# Designing a minibinder against CtsR

A surface that mixes oily and charged side chains poses a chemical problem: a binder gains by shielding the oily groups from water, but pays for any charge it buries without a partner. The N-terminal region of CtsR, a transcriptional regulator from Bacillota, presents such a mixture.

Target sequence: MPRITNIIERFIKEMLEETENGIIEIGRNELAEQFGCAPSQINYVLTTRFTPYKGYYIESRRGGGGYIKIMKVGIEEDQDIGNLIINVIGDSITKNKAYHLIEGLREENIISKREEMLMKAAIEDTALASVTTRRNDLRADILKNMLLILIR

Starting minibinder, 80 residues: DEERALFVAFRALRFLFNRYLRRLLSSGDGSDEAVRRFREKMRPLVREFLSPDDIERLRRYYPDDDAFQWLADVFEELLQ

Computed backbone of the complex, before any changes:
Amino acid sequence: MPRITNIIERFIKEMLEETENGIIEIGRNELAEQFGCAPSQINYVLTTRFTPYKGYYIESRRGGGGYIKIMKVGIEEDQDIGNLIINVIGDSITKNKAYHLIEGLREENIISKREEMLMKAAIEDTALASVTTRRNDLRADILKNMLLILIR
Amino acid sequence: DEERALFVAFRALRFLFNRYLRRLLSSGDGSDEAVRRFREKMRPLVREFLSPDDIERLRRYYPDDDAFQWLADVFEELLQ
């Protein structure tokens, strides 16, 4: 549903520009209700279109009923994008979050389609099947190493 | 689908319109310039997501909804 996700992205960006401080705080379910879309479509847009390398930071509170805080942050120089992405990945990442990050890099033409396919395959659960504990930690390490090569 | 995307676009435009209008009203600035800035903010958003044909289709879904018809009139004017 690229048309609907593009609409959601555009309006979230517009809401951020409307505020004086570049910050919006809103319930995830409230946002979905206002737009008349599924909460999963909101989550998809947030994880793929509002990433730190695109100049956004998101805090999410599961215990707070799906409340989110979206911030527009300045990215002044492109040489810091690699470090920003590494910090977003952190010490642990789920397969689904890794997929969304990789897809976002493809959509911004930072990586090729072939690189996207290889990266997804490398961090897939089947590729990491021998590791049953701390699999998400290993996934984060692998993804960071690949990105250190690709974003240079 | 296309129909669902149309309703999402309209609802999002309505949401932003109401937020911008509340901001204008709460500022106490009713000057012609403030109203002009409000309209010029909304115009490109409406143009990006709705055509006149889209608005006509939406009107048929809400024939007796006066608030909707008023907002549709506003959006149509912005497309001119």

Every structure and binding outcome here comes from prediction rather than experiment. Each candidate is made from, and compared with, the best design so far, called the parent. Substitutions are always in the binder.

## The contact faces of helices 1 and 2

Q: What does F49A do in binder helix 2?

A: Predicted binding is weaker. Alanine removes an aromatic ring, but neither the starting design nor this candidate can be placed reliably on the target, so no particular contact explains the loss.

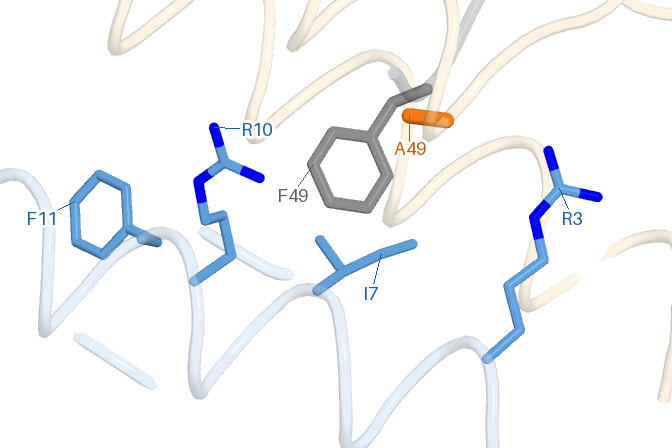
F49A is shown with the old side chain in gray, the new one in orange, and target Ile7, Arg10 and Phe11 in blue. Dashes in these pictures mark polar contacts in a single prediction; only those that persist from model to model count as bonds in the text.

Q: How does L45R, one turn away, compare?

A: It is expected to reduce affinity, and the starting design remains the parent. A charged side chain replaces a hydrophobic one, but the binding geometry is uncertain with either.

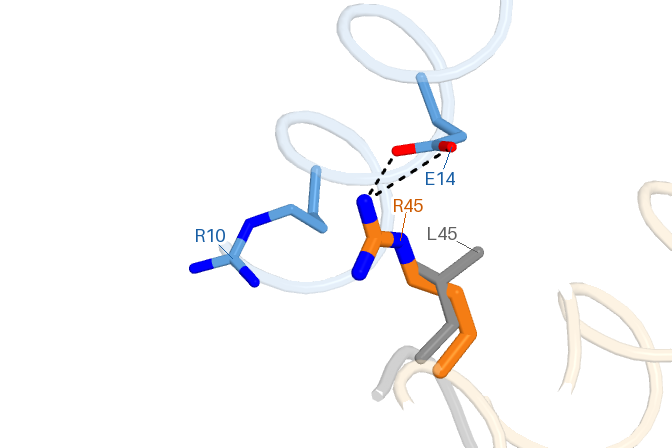
L45R is shown with target Arg10 and Glu14.

Q: What about A12N in helix 1?

A: Predicted affinity is lower, so Ala12 stays. Asparagine is larger and more polar than alanine, though without a dependable model of the complex neither property can be blamed.

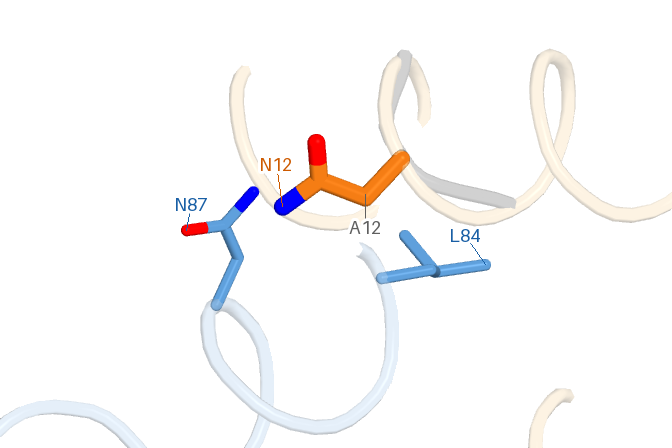
A12N appears with target Leu84 and Asn87, the old binder laid onto the new pose.

Q: What follows from R11N, next door?

A: Predicted binding is stronger, and this candidate becomes the parent. The binder now takes up a well-defined position, with its Asn11 lying against target Phe35 and hydrogen bonding to that residue's backbone. A short, neutral amide plausibly suits this spot better than a long, charged arginine.

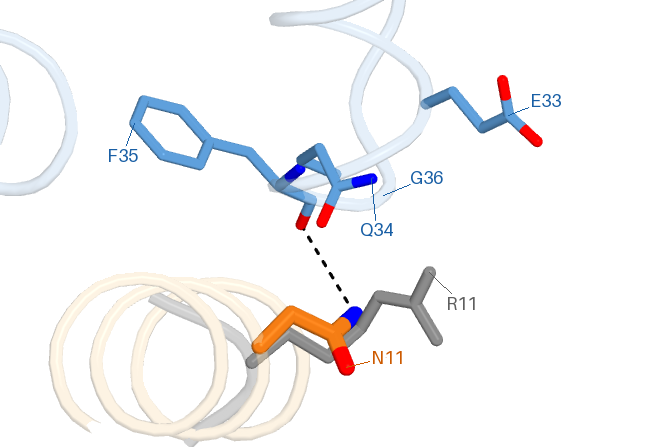
R11N is shown with target Glu33, Gln34, Phe35 and Gly36.

Q: How does Y20H/R23K/F49W fare across the two helices?

A: Predicted affinity is far lower, and the parent stands. In the parent, binder Tyr20 hydrogen bonds to target Glu14, binder Arg23 forms a salt bridge with target Glu18, and binder Phe49 rests against target Ile7, Arg10 and Phe11. The candidate has no reliable placement. Each substitution keeps a ring or a charge while altering its shape, and their separate effects cannot be resolved here.

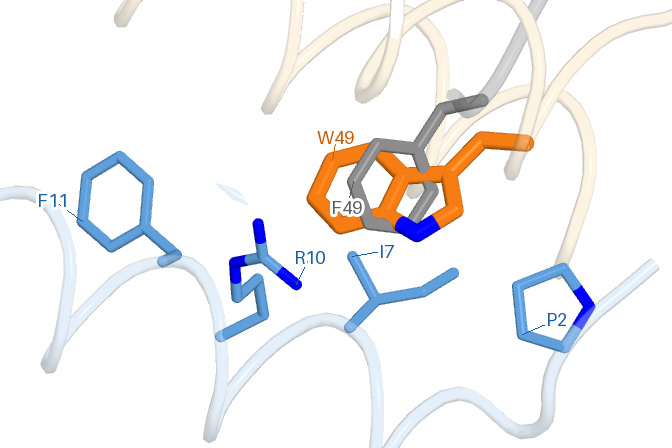
F49W is shown with target Pro2, Ile7, Arg10 and Phe11.

Q: What happens with A5S/K41R/L45M?

A: This combination is expected to enhance affinity greatly, and all three substitutions carry forward. In helix 1, Ala5 only grazes target Ile4 and Ile7, whereas Ser5 meets target Met1, as binder Ala9 now does too. In helix 2, Arg41 keeps the lysine's salt bridge to target Glu14 and also reaches target Glu18.

Binder Leu45 touches target Glu14, while Met45 extends across target Arg10, Phe11 and Glu14. Flexible, unbranched methionine may follow this surface more closely, but no single substitution can take the credit.

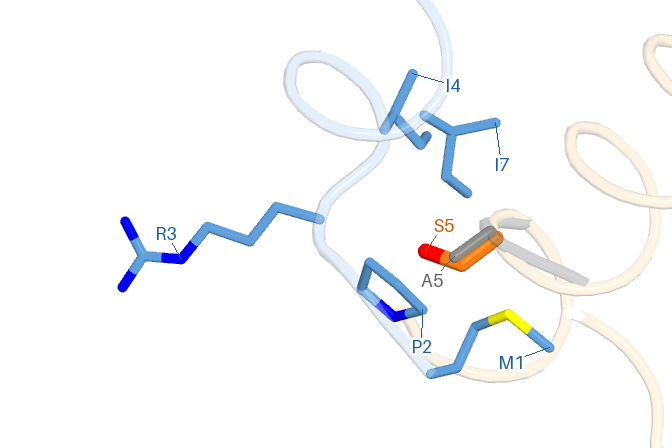
A5S is shown with target Met1, Pro2, Ile4 and Ile7.

Q: What is the effect of V8A/A12Y/R41Y?

A: Predicted binding is much weaker, so none is kept. In the parent, binder Val8 contacts target Ile4, binder Ala12 sits against target Phe11 and Phe35, and binder Arg41 pairs with target Glu14. The candidate's position on the target becomes uncertain. Tyrosine at 12 may crowd the target's rings, although trimming the valine or removing the arginine's charge could also matter.

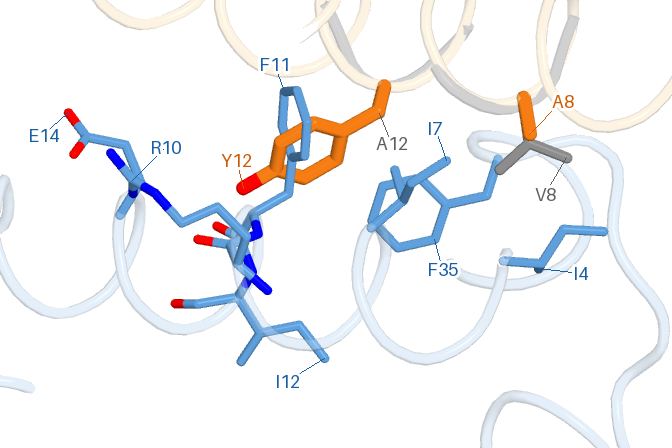
A12Y and V8A are laid onto the earlier design's pose, with target Ile4, Ile7, Phe11 and Phe35.

## Helix 1 beside target Glu14, Met15 and Glu18

Q: What does Y20F do?

A: Predicted affinity is far lower, and Tyr20 stays. Phenylalanine still lies against target Glu18, but it lacks the hydroxyl that hydrogen bonds to target Glu14. Since that group is the only chemical difference, the bond is probably an important part of the modelled interface.

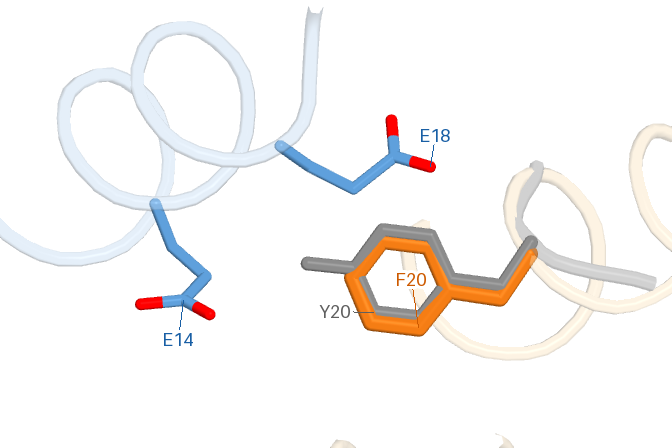
Y20F is shown with target Glu14 and Glu18.

Q: How does the neighbouring R19K fare?

A: It is expected to reduce affinity sharply and is set aside. Lysine, like arginine, touches target Met15. Elsewhere, binder Arg41 gains a salt bridge to target Glu18, while binder Arg23 loses its close packing against that glutamate. Positive charge alone seems insufficient at position 19, but the contacts do not explain so large a loss.

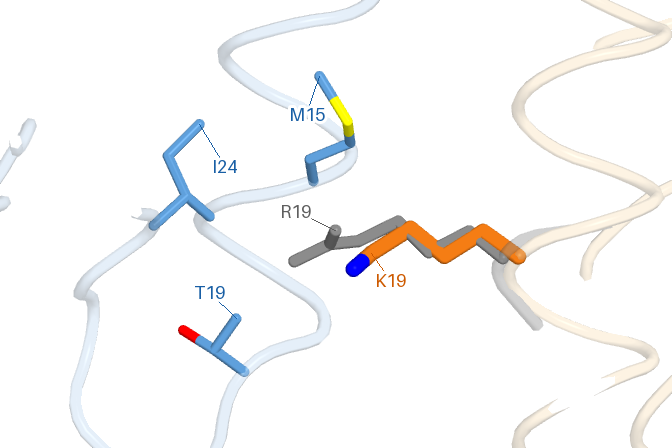
R19K is shown with target Met15, Thr19 and Ile24.

## The target's N-terminus and first helix

Q: What comes of S5W, near the start of helix 1?

A: Predicted binding is weaker, so the parent keeps Ser5. Tryptophan retains the contact with target Met1 and adds target Pro2 and Ile7. However, binder Leu6 and Ala9 lose target Met1, and binder Phe49 loses target Pro2. The bulky ring appears to make its own contacts at the expense of others.

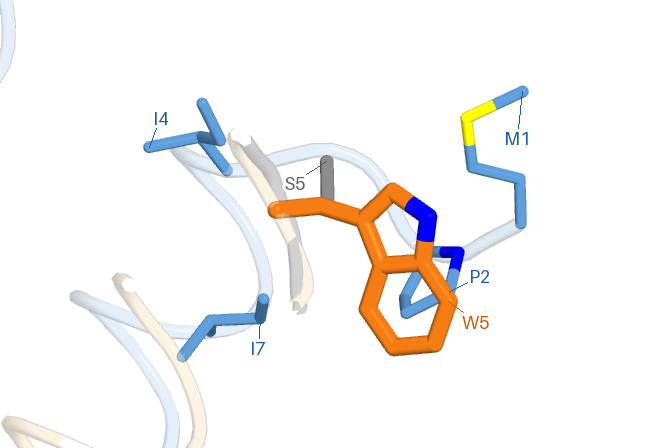
S5W is shown with target Met1, Pro2, Ile4 and Ile7.

Q: And L6K, at the next position?

A: Predicted affinity is much lower, and Leu6 is retained. Leucine lies against target Met1, whereas lysine finds no lasting partner. Binder Ser5 and Ala9 also lose Met1, and binder Phe49 loses target Pro2, although binder Phe15 gains target Leu31. A hydrophobic side chain here may hold the target's N-terminus where other binder residues can reach it.

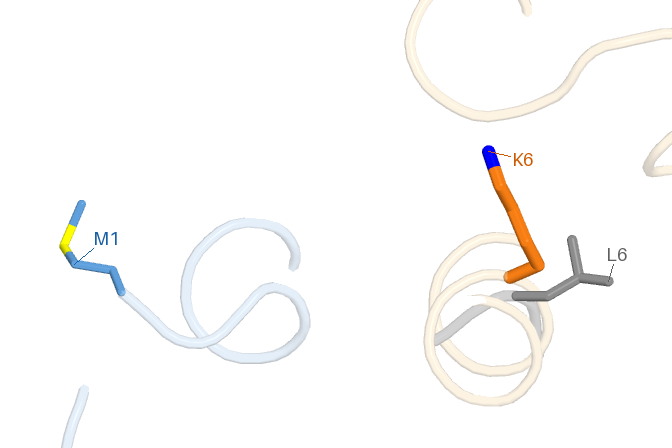
L6K is shown with target Met1.

Q: How does R19N/E48K/F49M compare with the parent?

A: Predicted binding is far weaker, and the candidate is dropped. In the parent, binder Arg19 touches target Met15, binder Glu48 forms a salt bridge with target Arg10, and binder Phe49 covers target Pro2, Ile7, Arg10 and Phe11. No trustworthy arrangement emerges for the candidate. Lys48 could repel target Arg10, but that effect cannot be separated from shortening residue 19 or removing the ring at 49.

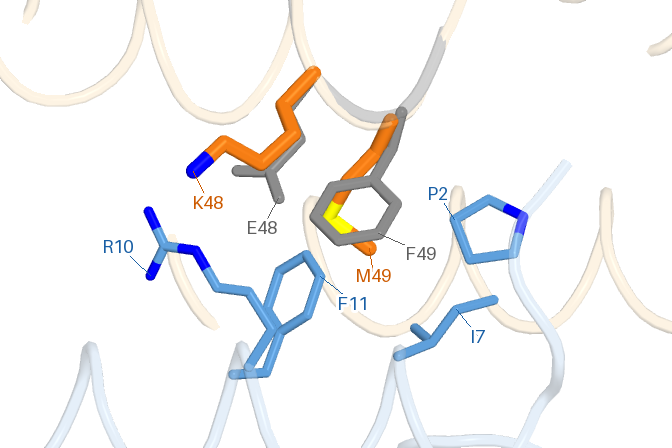
F49M and E48K are laid onto the earlier design's pose, with target Pro2, Ile7, Arg10 and Phe11.

## Around target Phe11 and Phe35

Q: What does A12G do in the middle of helix 1?

A: Predicted affinity is higher, making this candidate the parent. Alanine's methyl group sits against target Phe11 and Phe35, while glycine only brushes them, and binder Val8 now reaches Phe35. Glycine usually costs helix stability, but here the extra room may let the surrounding surfaces fit better. This agrees with the losses for Asn12 and Tyr12, though the former lacks a reliable structure and the latter comes with other substitutions.

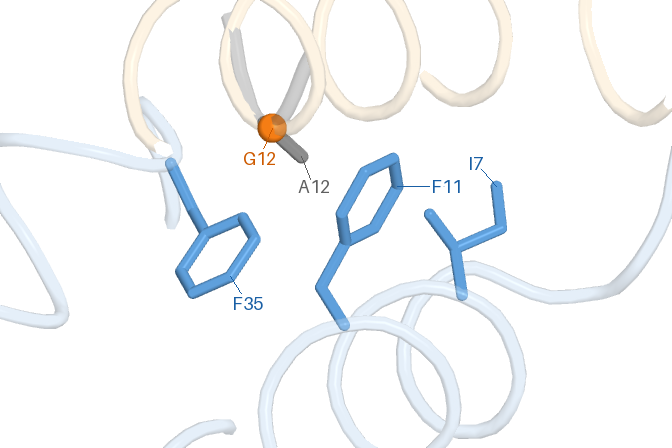
A12G is shown with target Ile7, Phe11 and Phe35.

Q: What about F15V, one turn along?

A: This substitution is expected to reduce affinity greatly, so Phe15 stays. Its ring spans target Met15, Ile26, Gln34 and Phe35, of which valine reaches only Gln34. Binder Ser5 also loses a hydrogen bond to the backbone of target Pro2. A new salt bridge from binder Arg23 to target Glu20 apparently cannot make up for uncovering a largely hydrophobic patch.

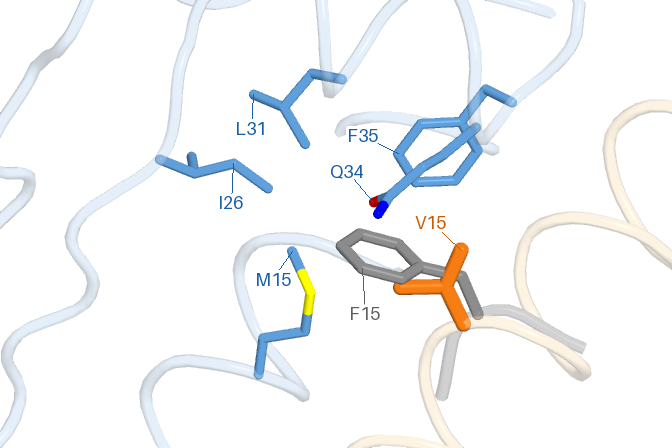
F15V is shown with target Met15, Ile26, Leu31, Gln34 and Phe35.

Q: What is the result of M45R in helix 2?

A: Predicted binding is much weaker, and Met45 is kept. Methionine lies across target Arg10, Phe11 and Glu14. Arginine forms a salt bridge with Glu14, but gives up Phe11 and brings its positive charge close to Arg10. Repulsion and lost hydrophobic contact probably outweigh the new ion pair, a reading consistent with L45R.

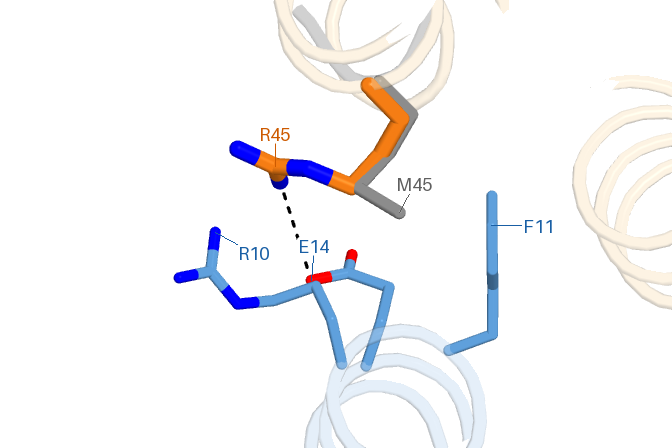
M45R is shown with target Arg10, Phe11 and Glu14.

## The outer turns of helix 1

Q: How does S5V fare?

A: Predicted affinity is about the same, and the parent is retained. Serine touches target Met1 and hydrogen bonds to the backbone of target Pro2. Valine instead meets target Ile4, while binder Ala9 loses Met1. This looks like an even trade, suggesting that compact side chains can serve here in different ways.

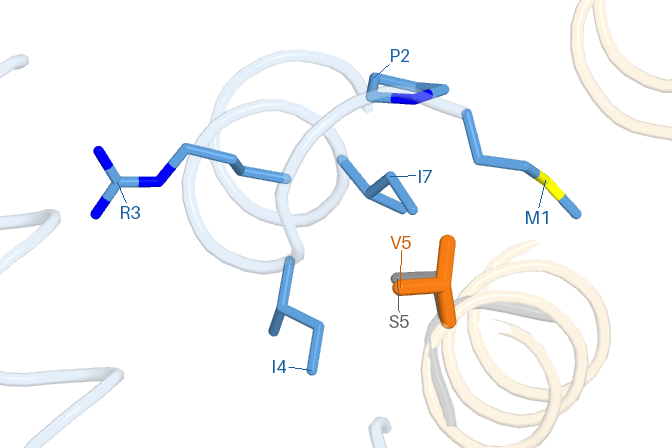
S5V is shown with target Met1, Pro2, Ile4 and Ile7.

Q: What happens with R19D?

A: Predicted binding is weaker, so Arg19 remains. Aspartate preserves the contact with target Met15, but binder Arg23 loses its salt bridge to target Glu18. The new negative charge may disturb that pair. Still, reversing the charge costs less than conserving it with lysine does in an earlier parent, so charge alone cannot explain the preference for arginine.

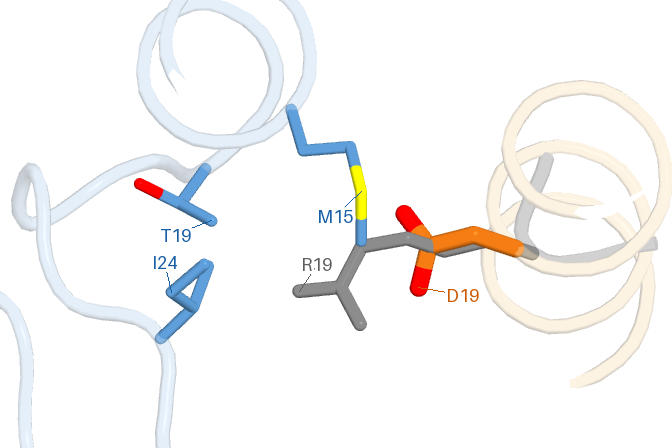
R19D is shown with target Met15, Thr19 and Ile24.

Q: What does R23K do by itself?

A: Predicted affinity is essentially unchanged, and the parent keeps Arg23. Arginine lies against target Glu18 and forms a salt bridge with it, whereas lysine only skims target Glu18 and Thr19. That bridge therefore seems dispensable, which weakens it as an explanation for R19D. The result also suggests that the loss with Y20H/R23K/F49W owes more to the other two substitutions, although the parents differ.

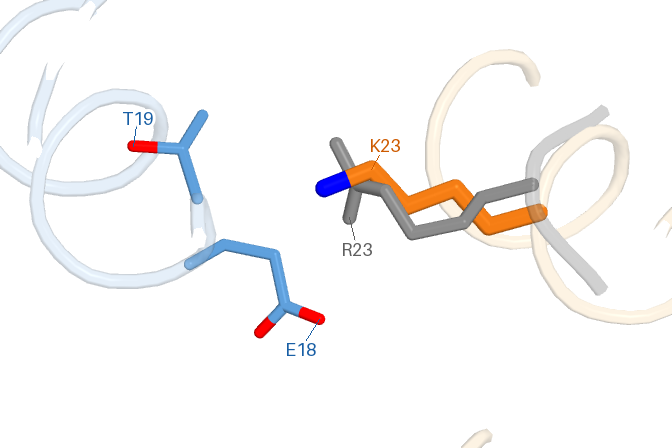
R23K is shown with target Glu18 and Thr19.

## The interface as a whole

The best design carries A5S/R11N/A12G/K41R/L45M. Its predicted binding is far stronger than that of the starting design, and its interface is modelled with confidence.

Final sequence: DEERSLFVAFNGLRFLFNRYLRRLLSSGDGSDEAVRRFRERMRPMVREFLSPDDIERLRRYYPDDDAFQWLADVFEELLQ

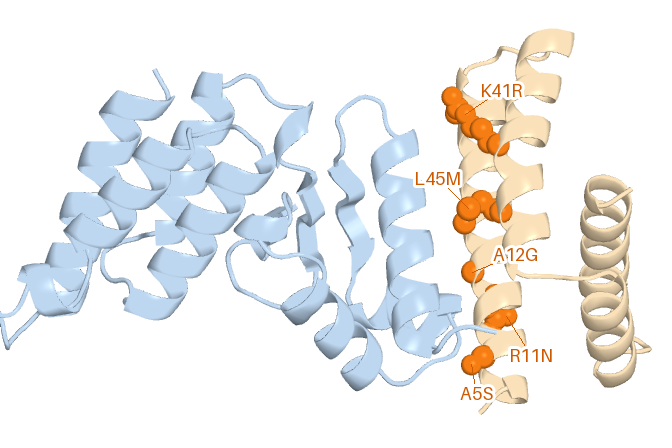
The final complex shows the target in pale blue and the binder in pale orange, with side chains that differ from the start as orange spheres.

The predictions favor a binder that covers the target's hydrophobic surface with two helices. On helix 1, they favor a large ring at position 15, spanning target Met15, Ile26 and Phe35, and leucine at 6 against target Met1. Binder Val8, Leu13 and Leu16 add nonpolar contact, though none is tested alone. On helix 2, Met45 and Phe49 cover target Arg10 and Phe11. Position 12 does best with glycine, apparently because it leaves room for the target's rings.

Among polar groups, the predictions favor asparagine at binder position 11 for the backbone of target Phe35, tyrosine at 20 for target Glu14, and arginine at 19 beside target Met15. Binder Glu48 pairs with target Arg10, and binder Arg41 rests against target Glu18, but their individual worth is unresolved. There is more freedom at position 5, which accepts serine or valine, and at 23, which accepts arginine or lysine.

The predictions disfavor bulk at binder positions 5 and 12, lysine at 6, arginine at 45, replacement of Arg19, and loss of the Tyr20 hydroxyl or the rings at 15 and 49. On this target, a new salt bridge is not expected to repay the loss of a well-fitted hydrophobic contact.